Antibody variants against a Leyella stercorea antitoxin

How can an antibody fit a helical surface where greasy side chains lie among charged and polar ones? Burying hydrocarbon is generally favorable, but a polar group taken out of water needs a new partner. The target that poses this problem is a ribbon-helix-helix domain protein from Leyella stercorea, the antitoxin component of a toxin-antitoxin system.

Target sequence: MKSLEINELRAKIKSLAERNRLATTDEERAAVAAEMNTLYKENEQAFTEALEALIKTTADAVQELHGRNRIK

Starting antibody Fv: VH: QVQLQESGPGLVKPSETLSLTCTVSGFSVREYTLHWVRQAPGKGLEWLGVIVGEYVISYNTPFTSRLTISVDTSKNQFSLKLSSVTAADTAVYYCARSRNREDFHWGQGTLVTVSS VL: EIVLTQSPDFQSVTPKEKVTITCRASQSVSSYLHWYQQKPDQSPKLLIKHASTLESGIPSRFSGSGSGTDFTLTINSLEAEDAATYYCQQLNVVSFTFGQGTKLEIK

All structures and effects here are computed by modelling and comparing interfaces, and none is measured. Binder residues carry HC (heavy chain) or LC (light chain) and are numbered sequentially along each chain. Residues without a prefix belong to the target. Each trial starts from the best design so far, and its swaps are carried forward only if it improves on that design.

1. What does HC V56I, in CDR-H2, do to the starting design? Predicted affinity falls. The valine rests against M36, F47 and L51, whereas the isoleucine variant cannot be placed on the target with confidence. The extra carbon may crowd this hydrophobic patch, though there are no new contacts to confirm it.

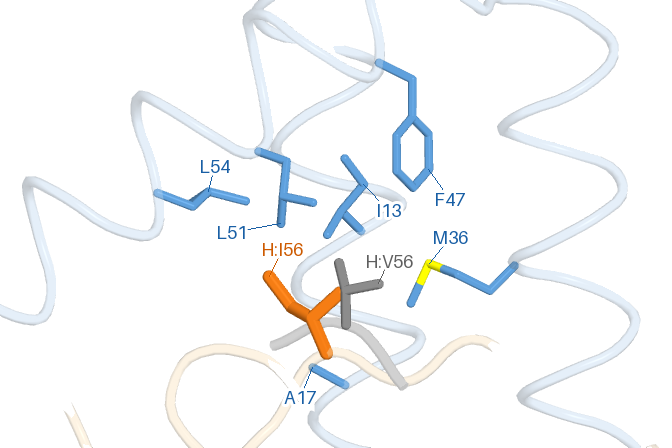
HC V56I near M36, F47 and L51, with the old side chain gray, the new one orange and target residues blue. Dashes in these pictures mark polar contacts in a single prediction; only those that persist from model to model count as bonds in the text.

2. How does HC Y55E in CDR-H2 fare together with LC N92L in CDR-L3? The pair is expected to hurt. The tyrosine lies against K14 and L54 and hydrogen-bonds to target T58, while the asparagine touches and hydrogen-bonds to Y40. No reliable complex emerges for the variant. Glutamate lacks the ring and leucine's side chain cannot hydrogen-bond, so either loss could matter.

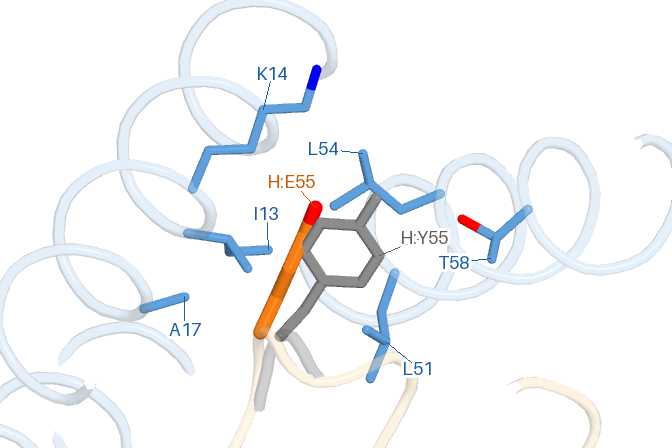
HC Y55E, overlaid on the earlier design's pose, near K14, L54 and target T58.

3. Does HC S28Y, in CDR-H1, make a difference? Predicted affinity stays about level, so serine remains. Serine has no consistent contact, while tyrosine reaches V62 and H66 and hydrogen-bonds to the histidine. Added contacts evidently need not bring a predicted gain.

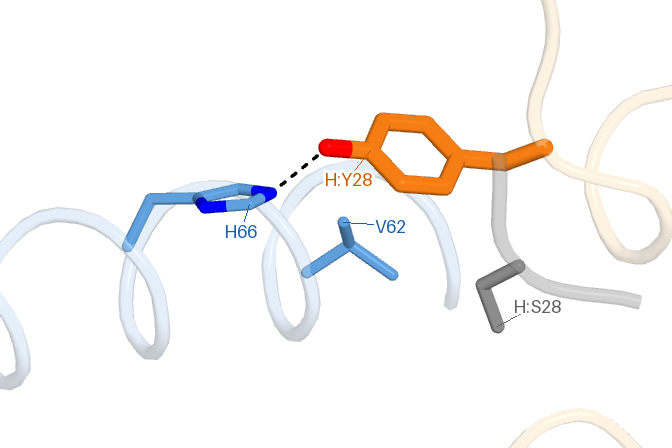
HC S28Y beside V62 and H66.

4. What follows from HC Y55N combined with LC V93R in CDR-L3? The variant is a far better predicted binder and becomes the best design so far. HC N55 trades the tyrosine's contacts for packing against A17 and R21 and a backbone hydrogen bond with N20. Where LC V93 touched T48 and L51, arginine forms a salt bridge with E44 and a hydrogen bond to Q45. The binder shifts, and HC V56 loses its packing against M36, F47 and L51. Pairing polar groups plausibly favors the new arrangement, but neither swap can be credited alone.

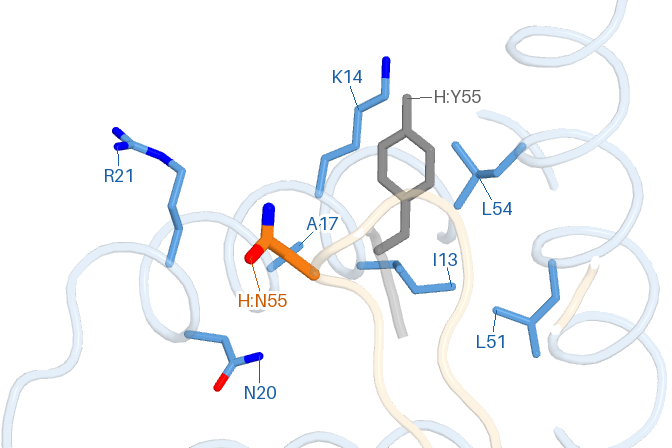
HC Y55N among K14, A17, N20, R21 and L54.

5. What happens with HC E31Q in CDR-H1 plus LC R93F? Predicted affinity falls sharply. Beforehand, HC E31 touches V62 and LC R93 engages E44 and Q45; afterward, the binder's position is uncertain. Phenylalanine can supply neither the salt bridge nor the hydrogen bond, a likely cost, although the glutamine may contribute.

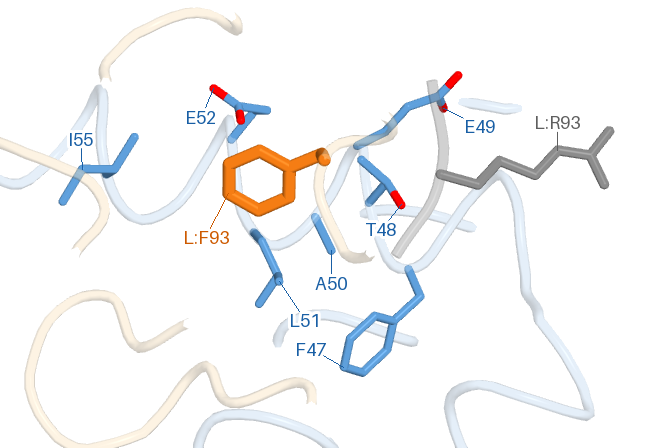
LC R93F, overlaid on the earlier design's pose, near T48, E49, L51 and E52.

6. How does CDR-H1 respond to HC T33E? The variant is expected to be a weaker binder. Threonine only grazes E52 and I55, while glutamate packs against I55 in a different binding orientation. Bringing a negative charge toward E52 may be what disturbs the fit.

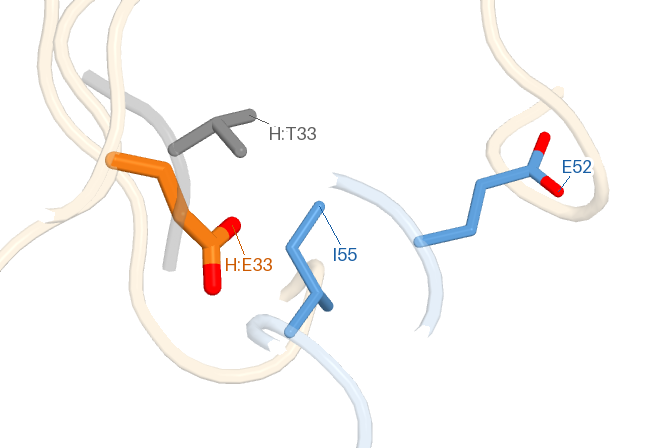
HC T33E beside E52 and I55.

7. What comes of two CDR-H2 swaps, HC G53Q and HC V56S? They give a much poorer predicted binder. Glycine merely brushes I55, whereas glutamine hydrogen-bonds to the L54 backbone and target T58, and HC N55 gains packing against N20. However, valine's packing against I13 and L54 gives way to faint contacts from serine. The new bonds may not repay the lost hydrophobic burial, or the loop may need glycine's flexibility.

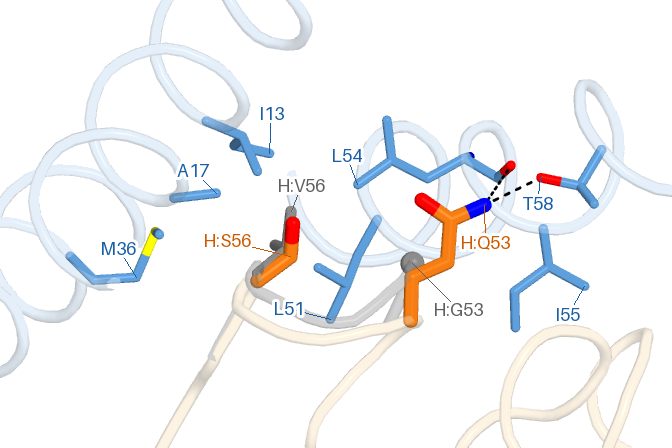
HC V56S and HC G53Q near I13, L54, I55 and target T58.

8. What is the effect of HC I57F in CDR-H2 with LC V94S in CDR-L3? It is expected to hurt badly. HC I57 sits against A33, and LC V94 packs against Y40 while making backbone hydrogen bonds with Y40 and T48. The variant has no dependable placement. Excess bulk at the first position and lost hydrophobic surface at the second are both possible causes.

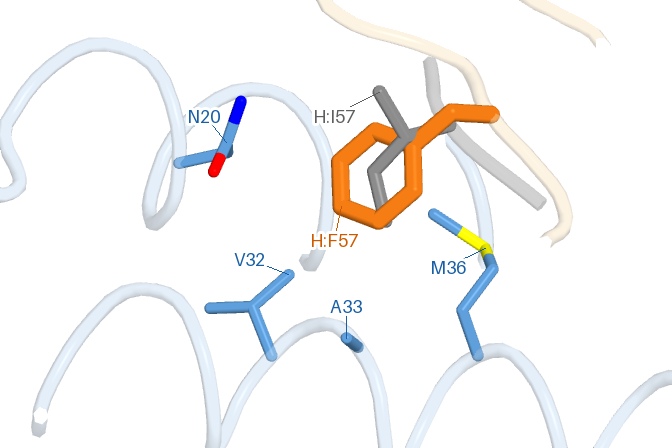
HC I57F near N20, V32, A33 and M36.

9. How does HC T33E do alongside LC V94L? The result is a poorer predicted binder. In a shifted complex, leucine lies against T48, L51 and E52 in place of Y40, and the glutamate only skims A61 and V62. HC V52 gains L65, HC V56 gains F47 and HC E54 hydrogen-bonds to N20, but HC N55 loses A17 and R21. Since HC T33E is unfavorable alone, leucine's share is unclear.

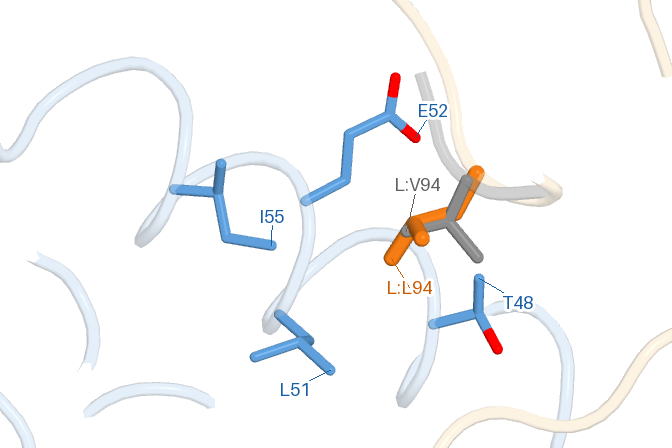
LC V94L near T48, L51, E52 and I55, with the old binder overlaid on the new pose.

10. What do two tryptophans, HC E31W in CDR-H1 and HC V52W in CDR-H2, bring? Predicted affinity falls. HC W31 keeps V62 and adds target T58, while HC W52 covers L54, I55 and target T58 where valine met L51 and I55. The binder moves, giving HC R101 a salt bridge with E52 and LC V94 packing against T48. These added contacts do not explain the decline.

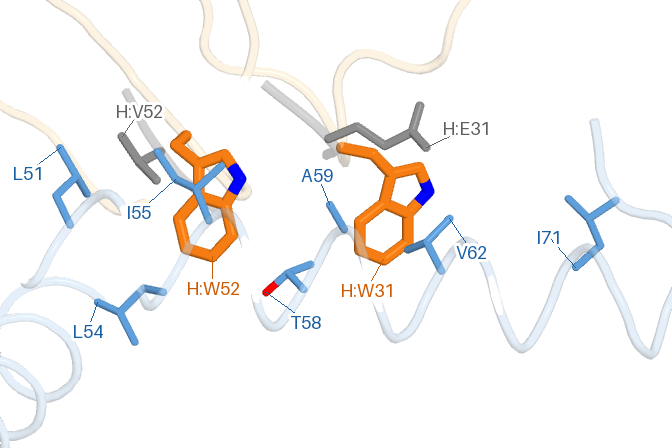
HC V52W and HC E31W near L54, I55, V62 and target T58.

11. And HC E31V paired with HC V56F? This variant is expected to be a far weaker binder. The original residues touch V62 and the I13 and L54 pair, respectively, and no trustworthy complex is predicted after the swaps. Isoleucine, serine and phenylalanine in place of HC V56 all appear in poorer variants, suggesting that valine's size and greasiness suit the spot, though only isoleucine is tried alone.

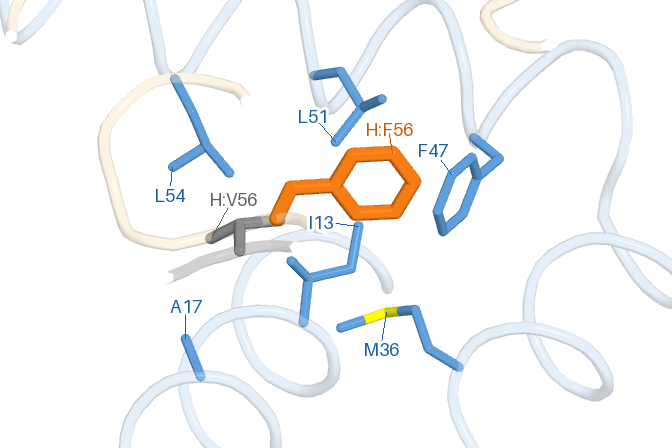
HC V56F, overlaid on the earlier design's pose, near I13, M36, F47 and L54.

12. Where do HC T33G in CDR-H1 and LC S95P in CDR-L3 lead? Predicted affinity rises, and both swaps are carried forward. Glycine keeps a faint contact with I55 but drops threonine's with E52. Proline packs against Y40, with which serine made a backbone hydrogen bond. Elsewhere, HC R30 gains V62, HC E31 hydrogen-bonds to Q63, and HC R101 makes a backbone hydrogen bond with E52. Proline may steady its loop against the aromatic ring while glycine makes room, but their effects cannot be separated.

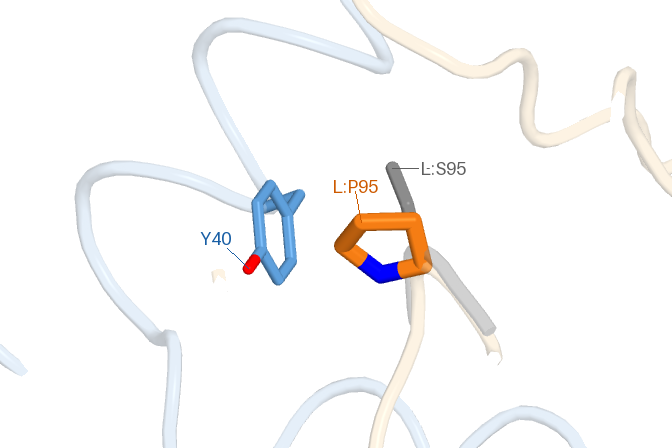
LC S95P beside Y40.

13. How do HC V50I and HC N55F, both in CDR-H2, turn out? They make a far poorer predicted binder. HC V50 hardly reaches L51, while HC N55 meets A17, N20 and R21. The variant's contacts cannot be assigned reliably. Phenylalanine may suit that partly polar patch less well than a small amide does, and isoleucine could add crowding.

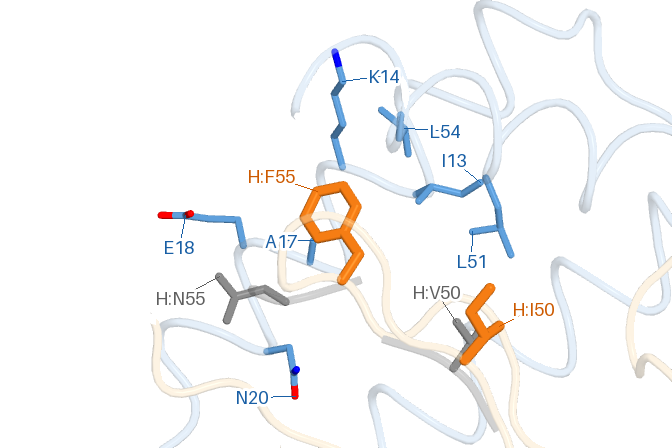
HC N55F and HC V50I, overlaid on the earlier design's pose, near A17, N20, L51 and L54.

14. What about HC N55V with HC N100R in CDR-H3? Predicted affinity falls steeply. The first asparagine contacts A17, N20 and R21, and the second makes a backbone hydrogen bond with E52. With both replaced, no convincing binding geometry is found. Valine, branched and nonpolar, may disfavor the loop shape that HC N55 adopts.

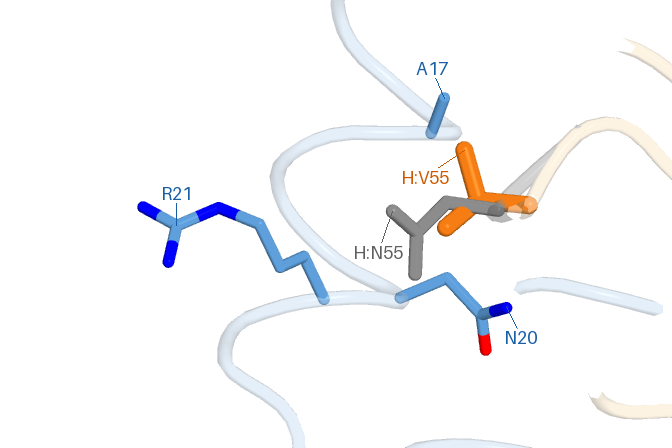
HC N55V, overlaid on the earlier design's pose, near A17, N20 and R21.

15. What if HC N100R comes with HC E31Y instead? Predicted affinity is essentially unchanged, and neither swap is kept. Tyrosine meets K56 and A61 in place of glutamate's A59, V62 and Q63, and arginine bonds to the I55 backbone in place of the link to E52. HC V56 gains A17 and L51, and LC R93 packs against Q45, but HC R30, HC S58 and HC R99 lose packing. Arginine's being tolerated here points toward HC N55V as the likelier problem in trial 14.

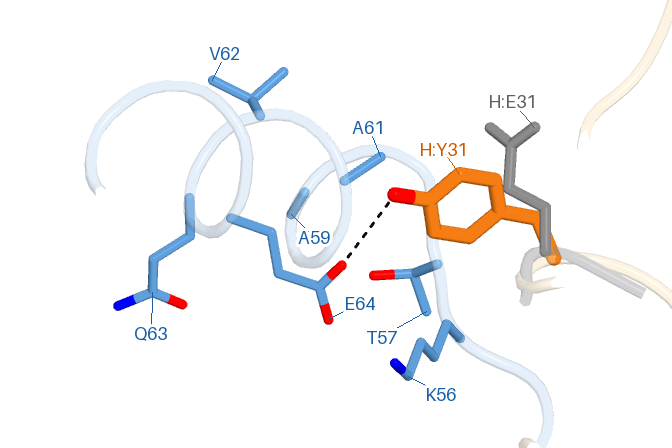
HC E31Y near K56, A59, A61, V62 and Q63.

16. What is the result of HC V52I with its CDR-H2 neighbor HC G53Y? The variant is expected to be a much weaker binder. Valine nestles against L54 and I55, and glycine lies just within reach of target T58. The new complex is too uncertain to read. Both replacements tried for HC G53 accompany large losses, which suggests little room there, though each comes with a second swap.

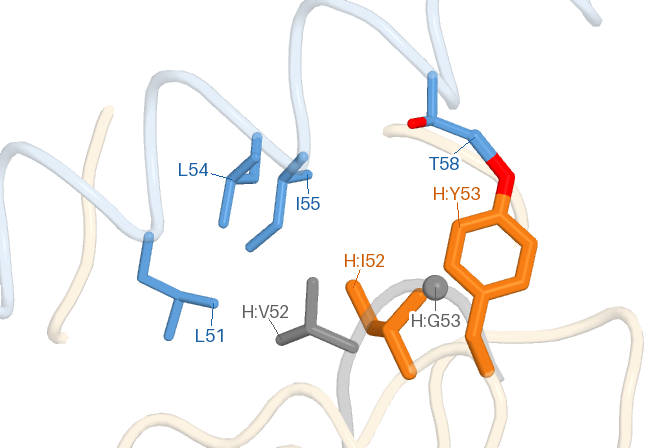
HC V52I and HC G53Y near L51, L54, I55 and target T58.

17. What does HC S58T, in CDR-H2, change? It is expected to help, and the swap is kept. Serine touches F47, while threonine touches both F47 and Y40. HC I57 gains packing against N20, and HC Y59 gains backbone hydrogen bonds with N37 and Y40, although those from HC N55 to N20 and LC V94 to Y40 disappear. The added methyl group probably fills space beside the aromatic rings without sacrificing the hydroxyl.

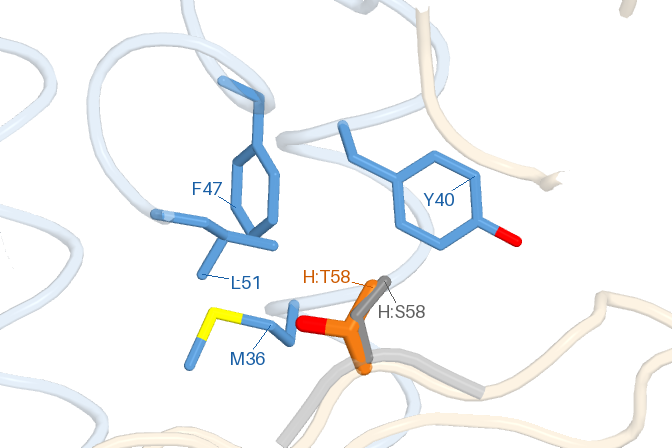
HC S58T near M36, Y40, F47 and L51.

The best design overall is that of trial 17. It carries HC T33G, HC Y55N, HC S58T, LC V93R and LC S95P, has a confidently modelled interface, and is a far better predicted binder than the start.

Final sequence: VH: QVQLQESGPGLVKPSETLSLTCTVSGFSVREYGLHWVRQAPGKGLEWLGVIVGENVITYNTPFTSRLTISVDTSKNQFSLKLSSVTAADTAVYYCARSRNREDFHWGQGTLVTVSS VL: EIVLTQSPDFQSVTPKEKVTITCRASQSVSSYLHWYQQKPDQSPKLLIKHASTLESGIPSRFSGSGSGTDFTLTINSLEAEDAATYYCQQLNRVPFTFGQGTKLEIK

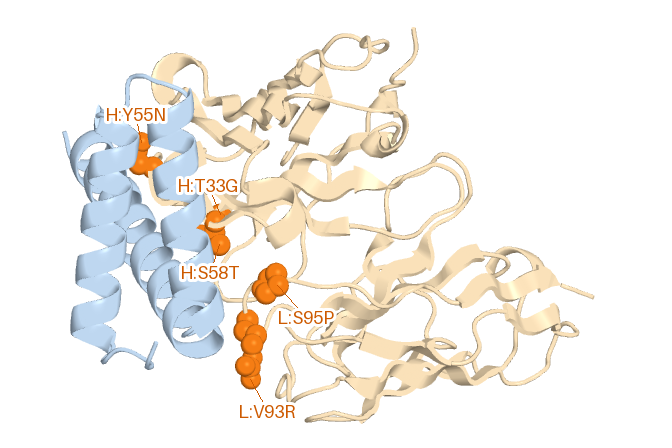
The whole final complex, with the target pale blue, the binder pale orange and side chains that differ from the start as orange spheres.

What does this target want from a binder? The predictions favor compact side chains in CDR-H2 and CDR-L3 against its hydrophobic surface: HC V52 on L54 and I55, HC V56 on I13, and HC I57 on V32 and A33. HC T58 and LC V94 share Y40 and F47, with LC P95 also against Y40.

At the polar patches they favor a small amide at HC 55, beside A17 and R21, and a positive side chain at LC 93, opposite E44. Glycine at HC 33 accompanies backbone hydrogen bonds from CDR-H3 to E52, while HC R30 and HC E31 cover V62. Among the retained swaps, only HC S58T is isolated, so the others are supported as pairs.

The predictions disfavor glutamate at HC 33 and isoleucine at HC 56. On the less direct evidence of paired swaps, they also disfavor extra bulk at HC 52, HC 53, HC 56 or HC 57, serine in place of HC V56 or LC V94, and hydrophobic replacements for HC N55 or LC R93. Overall, they reward matching size and charge more consistently than adding contacts.